Side-chain changes in a minibinder against a blue copper domain protein

The target is a blue (type 1) copper domain-containing protein from Pseudomonadota, possibly just one domain of the full protein.

Target sequence: MRGTFRLNWERAVRDRGLLFLLAGALSMPAEAMAATYVVVIEQMRFEPPALTVTRGDRVVWVNKDLFPHTATADKKSFDSHDISPDASWSYVARDAGSYAYSCTLHPTMHAILNVR

The site consists mostly of loops, and the design facing it is a 72-residue minibinder with three helices.

Starting binder sequence: QNFSKEELLKIQKNMQEQLAAIRNFRANGKTGFSSPNAKQADAKLAKMSEEELKEAAEIMEEQLREVAKEIQ

Co-folded model of the target and the binder:
Amino acid sequence: MRGTFRLNWERAVRDRGLLFLLAGALSMPAEAMAATYVVVIEQMRFEPPALTVTRGDRVVWVNKDLFPHTATADKKSFDSHDISPDASWSYVARDAGSYAYSCTLHPTMHAILNVR
Amino acid sequence: QNFSKEELLKIQKNMQEQLAAIRNFRANGKTGFSSPNAKQADAKLAKMSEEELKEAAEIMEEQLREVAKEIQ
């Protein structure tokens, strides 16, 4: 009784597990593959100053500096407004493109977000 | 970003005040702000080493030189 049950159970798990692995790999939704990236704002810089992400990924700007900063795209496709010291701002990259951005409070601060 | 000269002058003034706060903290242990946020600003600067404070001032000085070029 136990041997027959164990054999049938193990075969069913293997067959379903193999099918799920193949189906999962081939049909995995984009949200399950999305990543989160961090841009650190410190010493009047965006780190990294160039970041490449994929559509659907999340980017979080974390302000570790003494002063408020913004992450503002030159064409205004995104704008964090003031990010206070020790605060953060989150953005989901939905549209492919190359987005130069800067801090509007400190105009020498520049970076690029590339979205594939 | 294209800033007008008026906008750049306001940014320059704010950056000069930020630099003065760093310099005043290095000299006196306080930023010199009289606002309700003075304790928070002093507390943030108090966590920094003298070398970090010196570097912050140097970075701000460099940034101010670049803003001054843009104004001219």

On the target, Met44, Leu66, Phe67 and Pro107 offer nonpolar surface, while Gln43, His106 and Thr108 can form hydrogen bonds, and Asp74, Lys76 and Asp86 carry charge. All structures and outcomes here are model predictions, and experiments might show something different. Each round makes one or two mutations in the parent, meaning the best design so far, and is compared with it.

Round 1. There is reason to expect that Glu55→Trp weakens binding to the target. In the parent, Glu55 on helix 3 forms a hydrogen bond with target Gln43. Tryptophan replaces that hydrogen-bond acceptor with a bulky ring, which may be a poor partner for the glutamine amide. The variant cannot be placed reliably on the target, so its new contacts are unknown. Glu55 stays.

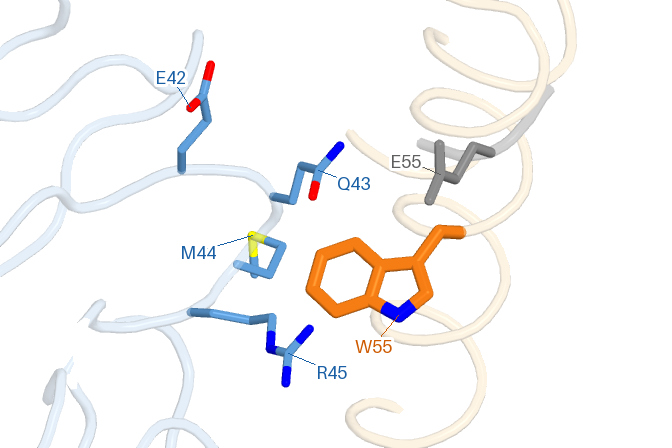
Glu55→Trp near target Gln43 and Met44, with the old side chain in gray, the new one in orange and target residues in blue. The close-ups each come from a single predicted structure, whose polar contacts are dashed; the discussion ignores those that don't recur across predictions.

Round 2. Together, Gln1→Met and Ile59→Ala are a predicted setback. Gln1, in the binder's opening loop, lies against target Asp74 and hydrogen-bonds to Lys76, while Ile59 on helix 3 rests on target Gln43 and Met44. No dependable bound structure emerges for the variant. Methionine gives up a polar group and alanine gives up nonpolar bulk, so either could be responsible. Neither is kept.

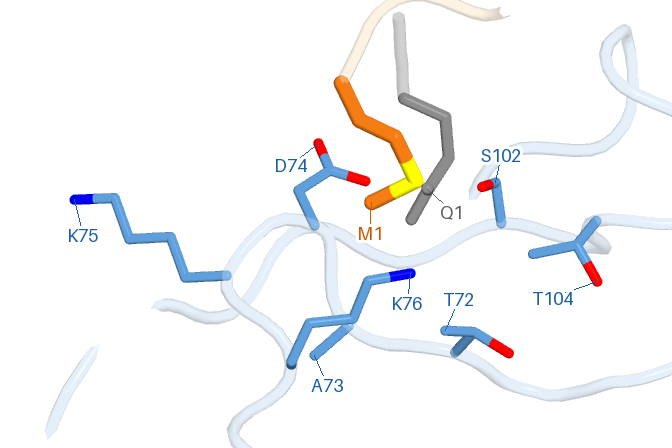
Gln1→Met, laid onto the parent's pose, near target Asp74 and Lys76.

Round 3. The modelled effect of Phe3→Trp and Ile22→Met on affinity is detrimental. Phe3 in the opening loop covers target Thr104 and Pro107, and Ile22 on helix 1 meets target Phe67. Both replacements are still hydrophobic, which suggests that shape matters at one or both positions, but the variant's placement is too uncertain to show how. The parent is unchanged.

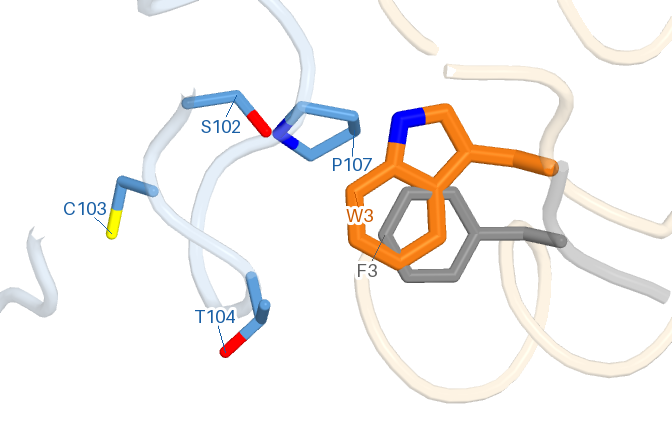
Phe3→Trp beside target Thr104 and Pro107.

Round 4. Carrying Glu70→Met, the binder is predicted to bind far better than the parent. Glu70, near the end of helix 3, has no lasting contact with the target, whereas methionine settles against target Pro107. A proline ring offers hydrocarbon surface that suits a flexible, nonpolar side chain better than a carboxylate. Met70 probably extends the cluster that binder Phe3, Ile11 and Val67 form around that ring. This variant becomes the parent.

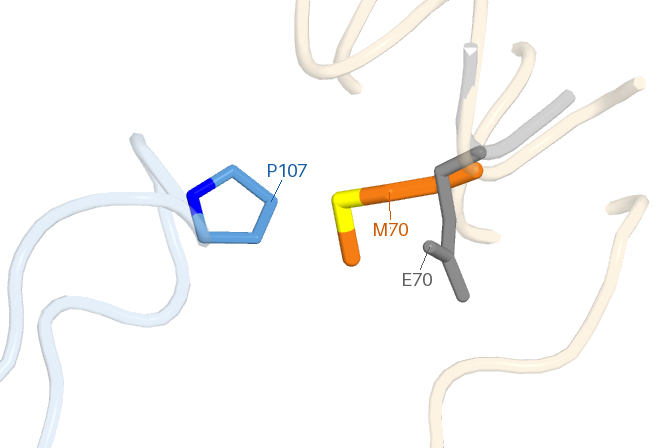
Glu70→Met beside target Pro107.

Round 5. Gln18→Asn with Lys44→Arg is expected to make binding much weaker. On helix 1, Gln18 touches target Phe67 and hydrogen-bonds to target His106. Asparagine, one carbon shorter, keeps the first contact but loses the bond. On helix 2, arginine preserves the lysine's salt bridge to target Asp86 and its contacts with Leu66 and Pro85, though it packs less against Asp86. The missing hydrogen bond looks the likelier cause, but the pair does not isolate it. Both mutations are dropped.

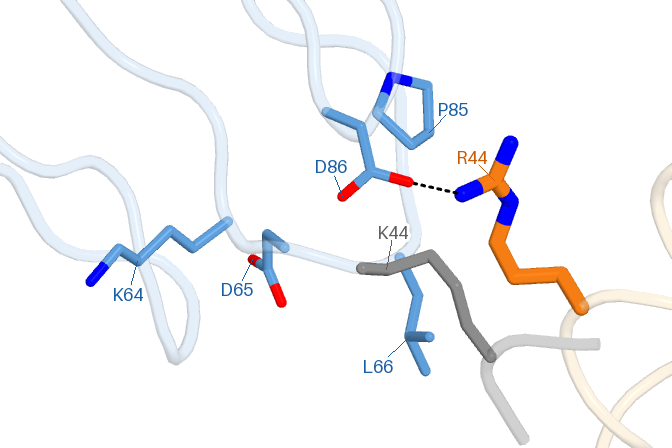
Lys44→Arg near target Leu66, Pro85 and Asp86.

Round 6. Gln1→Asn and Val67→Tyr add up to a large predicted setback. In this parent, Gln1 only grazes target Asp74 and Ser102, while Val67 on helix 3 sits against target Pro107. A tyrosine ring could crowd the cluster around the proline, but with two changes and no trustworthy bound structure, that remains a guess. The parent stands.

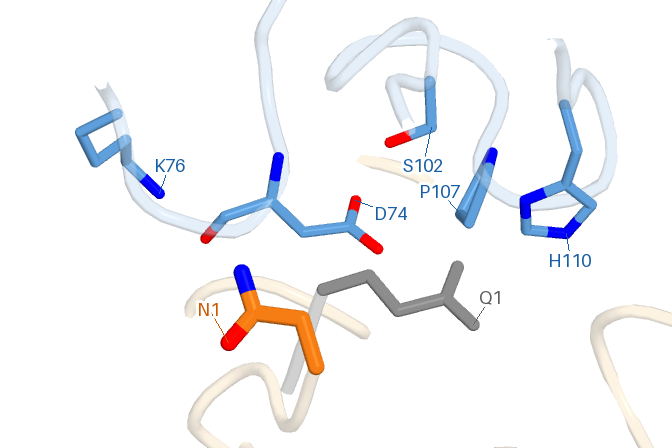
Gln1→Asn, laid onto the parent's pose, near target Asp74, Lys76 and Ser102.

Round 7. The computed effect of Met60→Phe on affinity is strongly detrimental. Met60 reaches from helix 3 to target Met44 and Phe67, and with phenylalanine there the binder finds no well-defined position on the target. Being hydrophobic is apparently not enough at this spot. This particular ring may fit poorly, although there are no contacts to confirm it. Met60 remains in the parent.

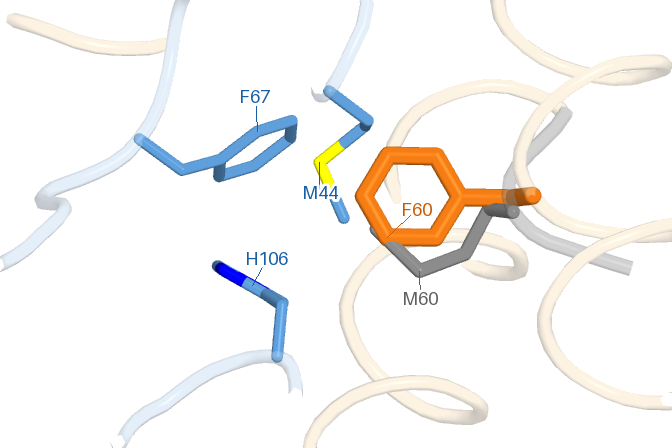
Met60→Phe near target Met44, Phe67 and His106.

Round 8. With Met15→Gln, the binder is predicted to bind far worse than the parent. Met15 on helix 1 lies against target His106, and the variant gives no reliable picture of what replaces that contact. Glutamine has a similar length but ends in a polar amide, which is probably more costly to bury against the histidine ring than a thioether. The mutation is discarded.

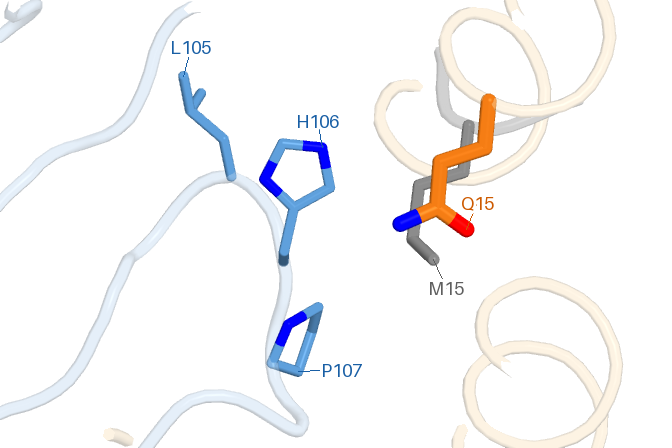
Met15→Gln near target Leu105, His106 and Pro107.

Round 9. There is reason to expect that Met70→Gln makes binding much weaker. Methionine at this helix 3 position rests on target Pro107, while glutamine only brushes Pro107 and Thr108. Since glutamate and glutamine both fare poorly here, methionine's advantage seems to come from nonpolar packing more than from the removal of a charge. Met70 stays.

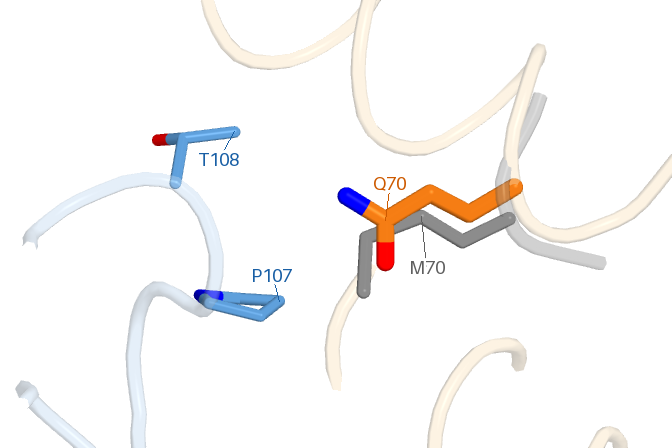
Met70→Gln beside target Pro107 and Thr108.

Round 10. Gln18→Glu is a large predicted improvement. Glutamate keeps this helix 1 position's contact with target Phe67 and its hydrogen bond to target His106, and now also packs against the histidine. It has the same reach as glutamine, and its charged carboxylate may accept a stronger hydrogen bond from the ring's NH group. That reading also fits the loss of the bond with the shorter asparagine. Glu18 is carried forward alongside Met70.

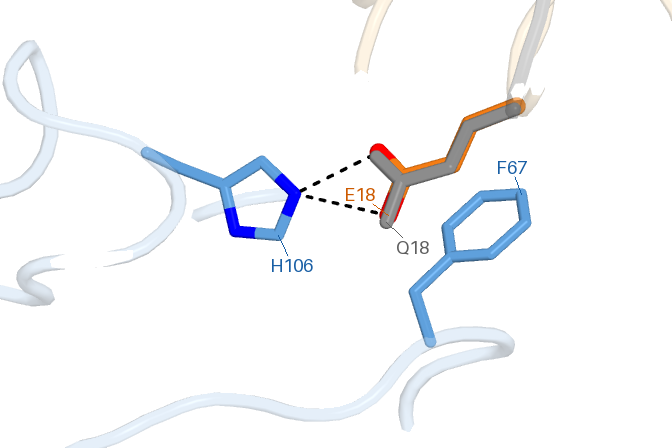
Gln18→Glu beside target Phe67 and His106.

Round 11. In the new parent, the expected effect of Met15→Gln on affinity is detrimental. Glutamine still touches target His106 and adds a hydrogen bond to the backbone of target Leu105. Elsewhere, however, binder Lys44 loses target Pro85, and binder Met60 loses target Phe67. The added bond apparently does not repay the cost of burying an amide and loosening other contacts. Met15 is retained.

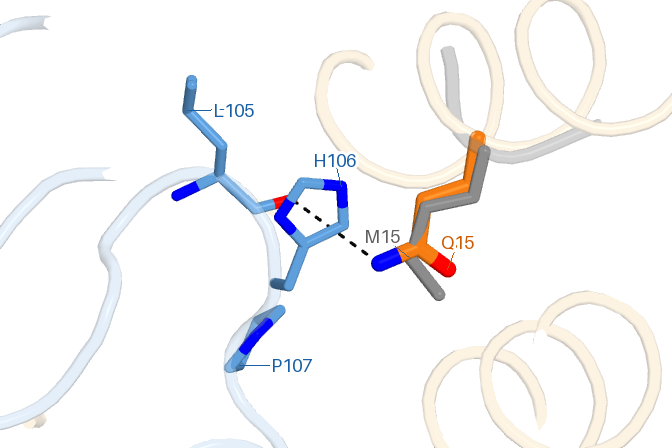
Met15→Gln with target Leu105, His106 and Pro107.

Round 12. Carrying Asp42→Glu, the binder is modelled as binding better than the parent. Neither side chain at this helix 2 position makes a stable contact with the target, but nearby binder Gln40 gains one with target Pro85. Glutamate generally favors a helix more than aspartate does, so it may steady this segment. The direct contacts do not explain the gain. Glu42 joins the parent.

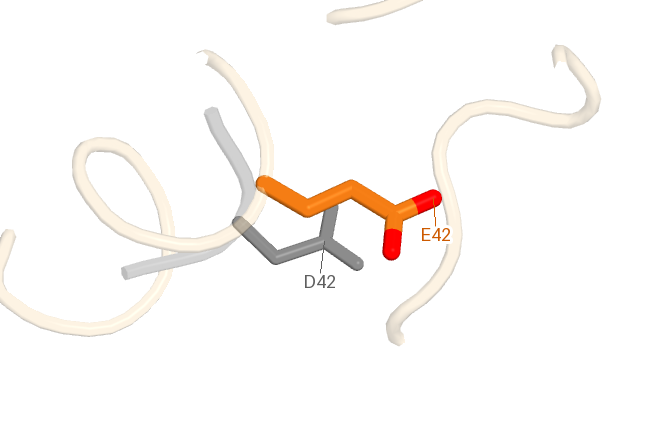
Asp42→Glu, with no target residue close enough to be drawn.

Round 13. Lys44→Met in the binder is expected to make binding weaker. The helix 2 lysine lays its hydrocarbon stem along target Leu66 and Pro85 and pairs its charged tip with target Asp86. Methionine touches all three but cannot form the salt bridge, and binder Gln40 also loses contact with Pro85. The positive charge therefore seems to supply something that packing alone cannot. Lys44 stays.

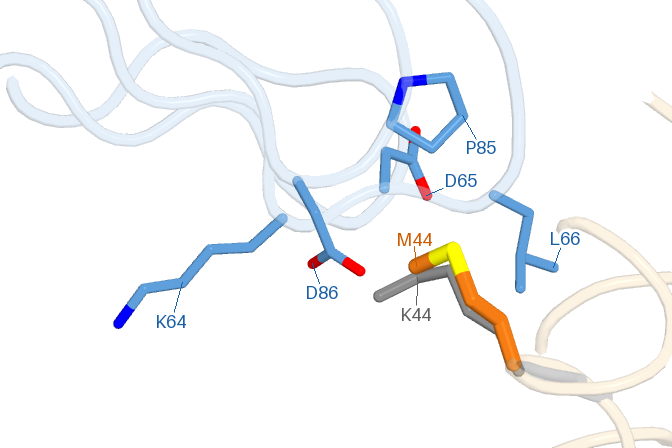
Binder Lys44→Met near target Leu66, Pro85 and Asp86.

Round 14. Asn37→Val is predicted to be a neutral change. Asn37 on helix 2 only skims target Pro68 and Ser84, while valine makes a firmer contact with Pro68. A small nonpolar group suits the proline, but the contact may be too peripheral to matter, or may be offset by the loss of a polar side chain. The parent keeps Asn37.

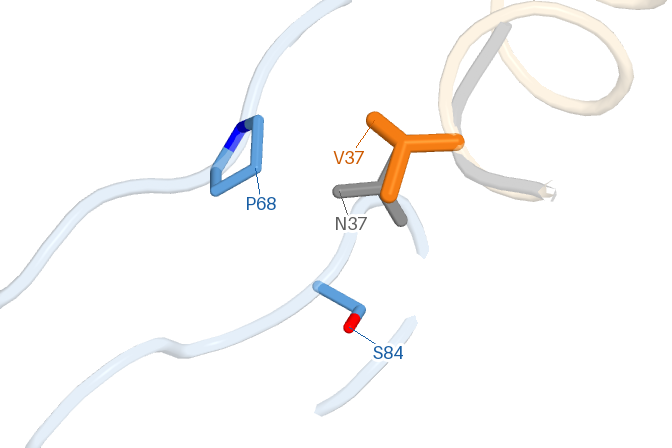
Asn37→Val beside target Pro68 and Ser84.

Round 15. With Glu42 now in place, the computed effect of Met15→Gln on affinity is detrimental. Glutamine lies against target His106 as methionine does, this time without the backbone hydrogen bond. Binder Lys44 and Met60 again lose their respective contacts with target Pro85 and Phe67. A loss in three different parents supports a preference for methionine's nonpolar side chain here, and Met15 stays.

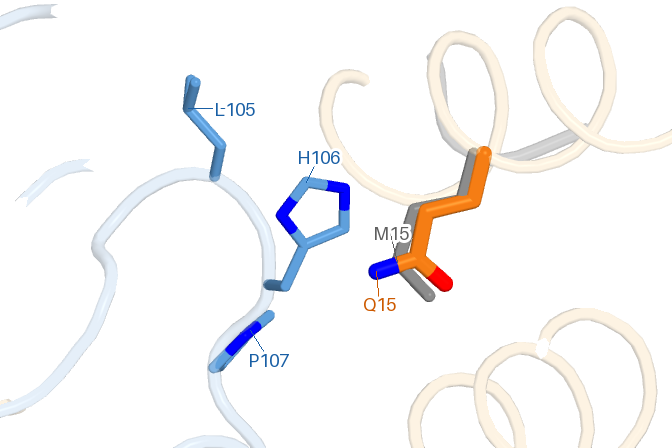
Met15→Gln alongside target His106 and its neighbors Leu105 and Pro107.

Round 16. With Leu53→Thr and Met60→Trp, both on helix 3, the binder is predicted to bind better than the parent. Position 53 has no persistent target contact before or after, while tryptophan takes over methionine's contacts with target Met44 and Phe67. On helix 2, Asn37, Ala41 and Lys44 gain contacts with target Pro68, Phe67 and Asp65 respectively, although binder Met48 loses target Leu66. The broad indole ring may seat the binder differently, in a way that phenylalanine does not. Thr53 could also contribute indirectly, so the credit belongs to the pair, and both are carried forward.

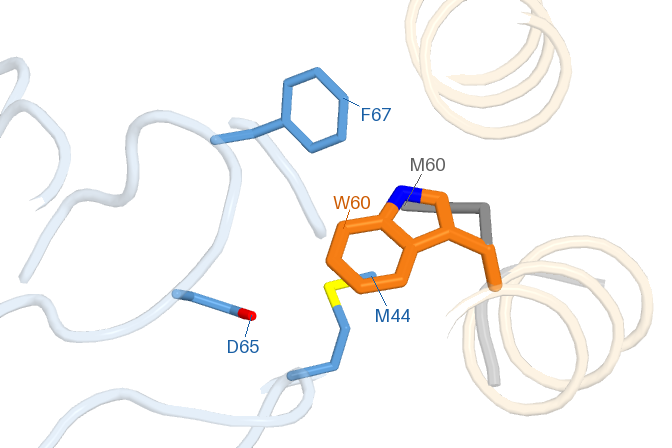
Met60→Trp near target Met44, Asp65 and Phe67.

Round 17. There is reason to expect that Leu45→Met makes binding neither stronger nor weaker. Both side chains reach from helix 2 to target Leu66, and in the variant binder Met48 regains its contact with that leucine. This patch seems to accept either medium-sized nonpolar residue. Leu45 is kept.

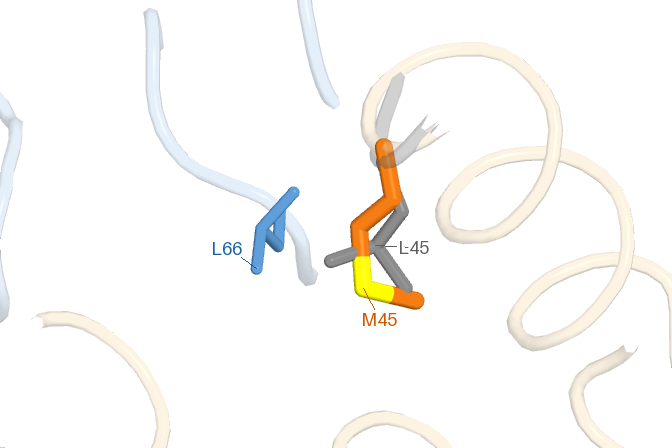
Leu45→Met beside target Leu66.

The best design overall is the one from round 16, which carries Gln18→Glu, Asp42→Glu, Leu53→Thr, Met60→Trp and Glu70→Met. It is predicted to bind far better than the starting design, and its interface is modelled with confidence.

Final binder sequence: QNFSKEELLKIQKNMQEELAAIRNFRANGKTGFSSPNAKQAEAKLAKMSEEETKEAAEIWEEQLREVAKMIQ

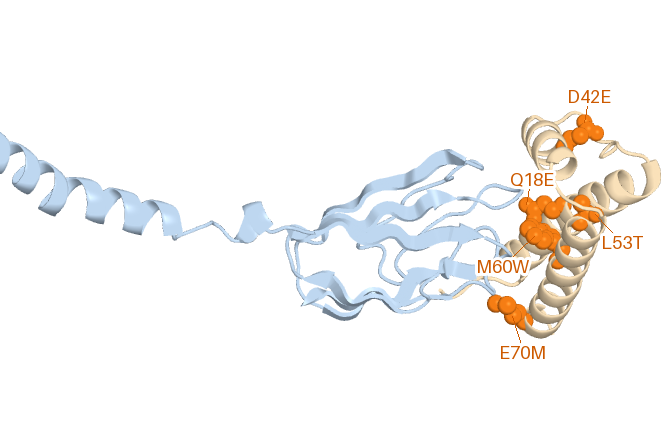
The whole final complex, with the target in pale blue, the binder in pale orange and the side chains that differ from the start as orange spheres.

The predictions favor, above all, a binder that complements target His106 and Pro107. The histidine is best served by a hydrogen-bond acceptor with enough reach, binder Glu18, together with nonpolar Met15. The proline favors a hydrophobic surround, supplied by binder Phe3, Ile11, Val67 and Met70, with the clearest evidence at position 70.

Across target Met44, Leu66 and Phe67, the favored design provides nonpolar cover through Ile22, Ala41, Leu45, Ile59 and Trp60, the last tested only together with Thr53. Binder position 44 does best with a long, positively charged side chain that reaches target Asp86, and glutamate is preferred to aspartate at binder position 42, outside the direct interface.

In the binder, the predictions argue against glutamine at 15, glutamine or glutamate at 70, losing the charge at 44, tryptophan at 55 and phenylalanine at 60. Shortening the side chain at 18 or 59, or enlarging it at 3 or 67, also looks unfavorable, though each was tried only alongside another mutation.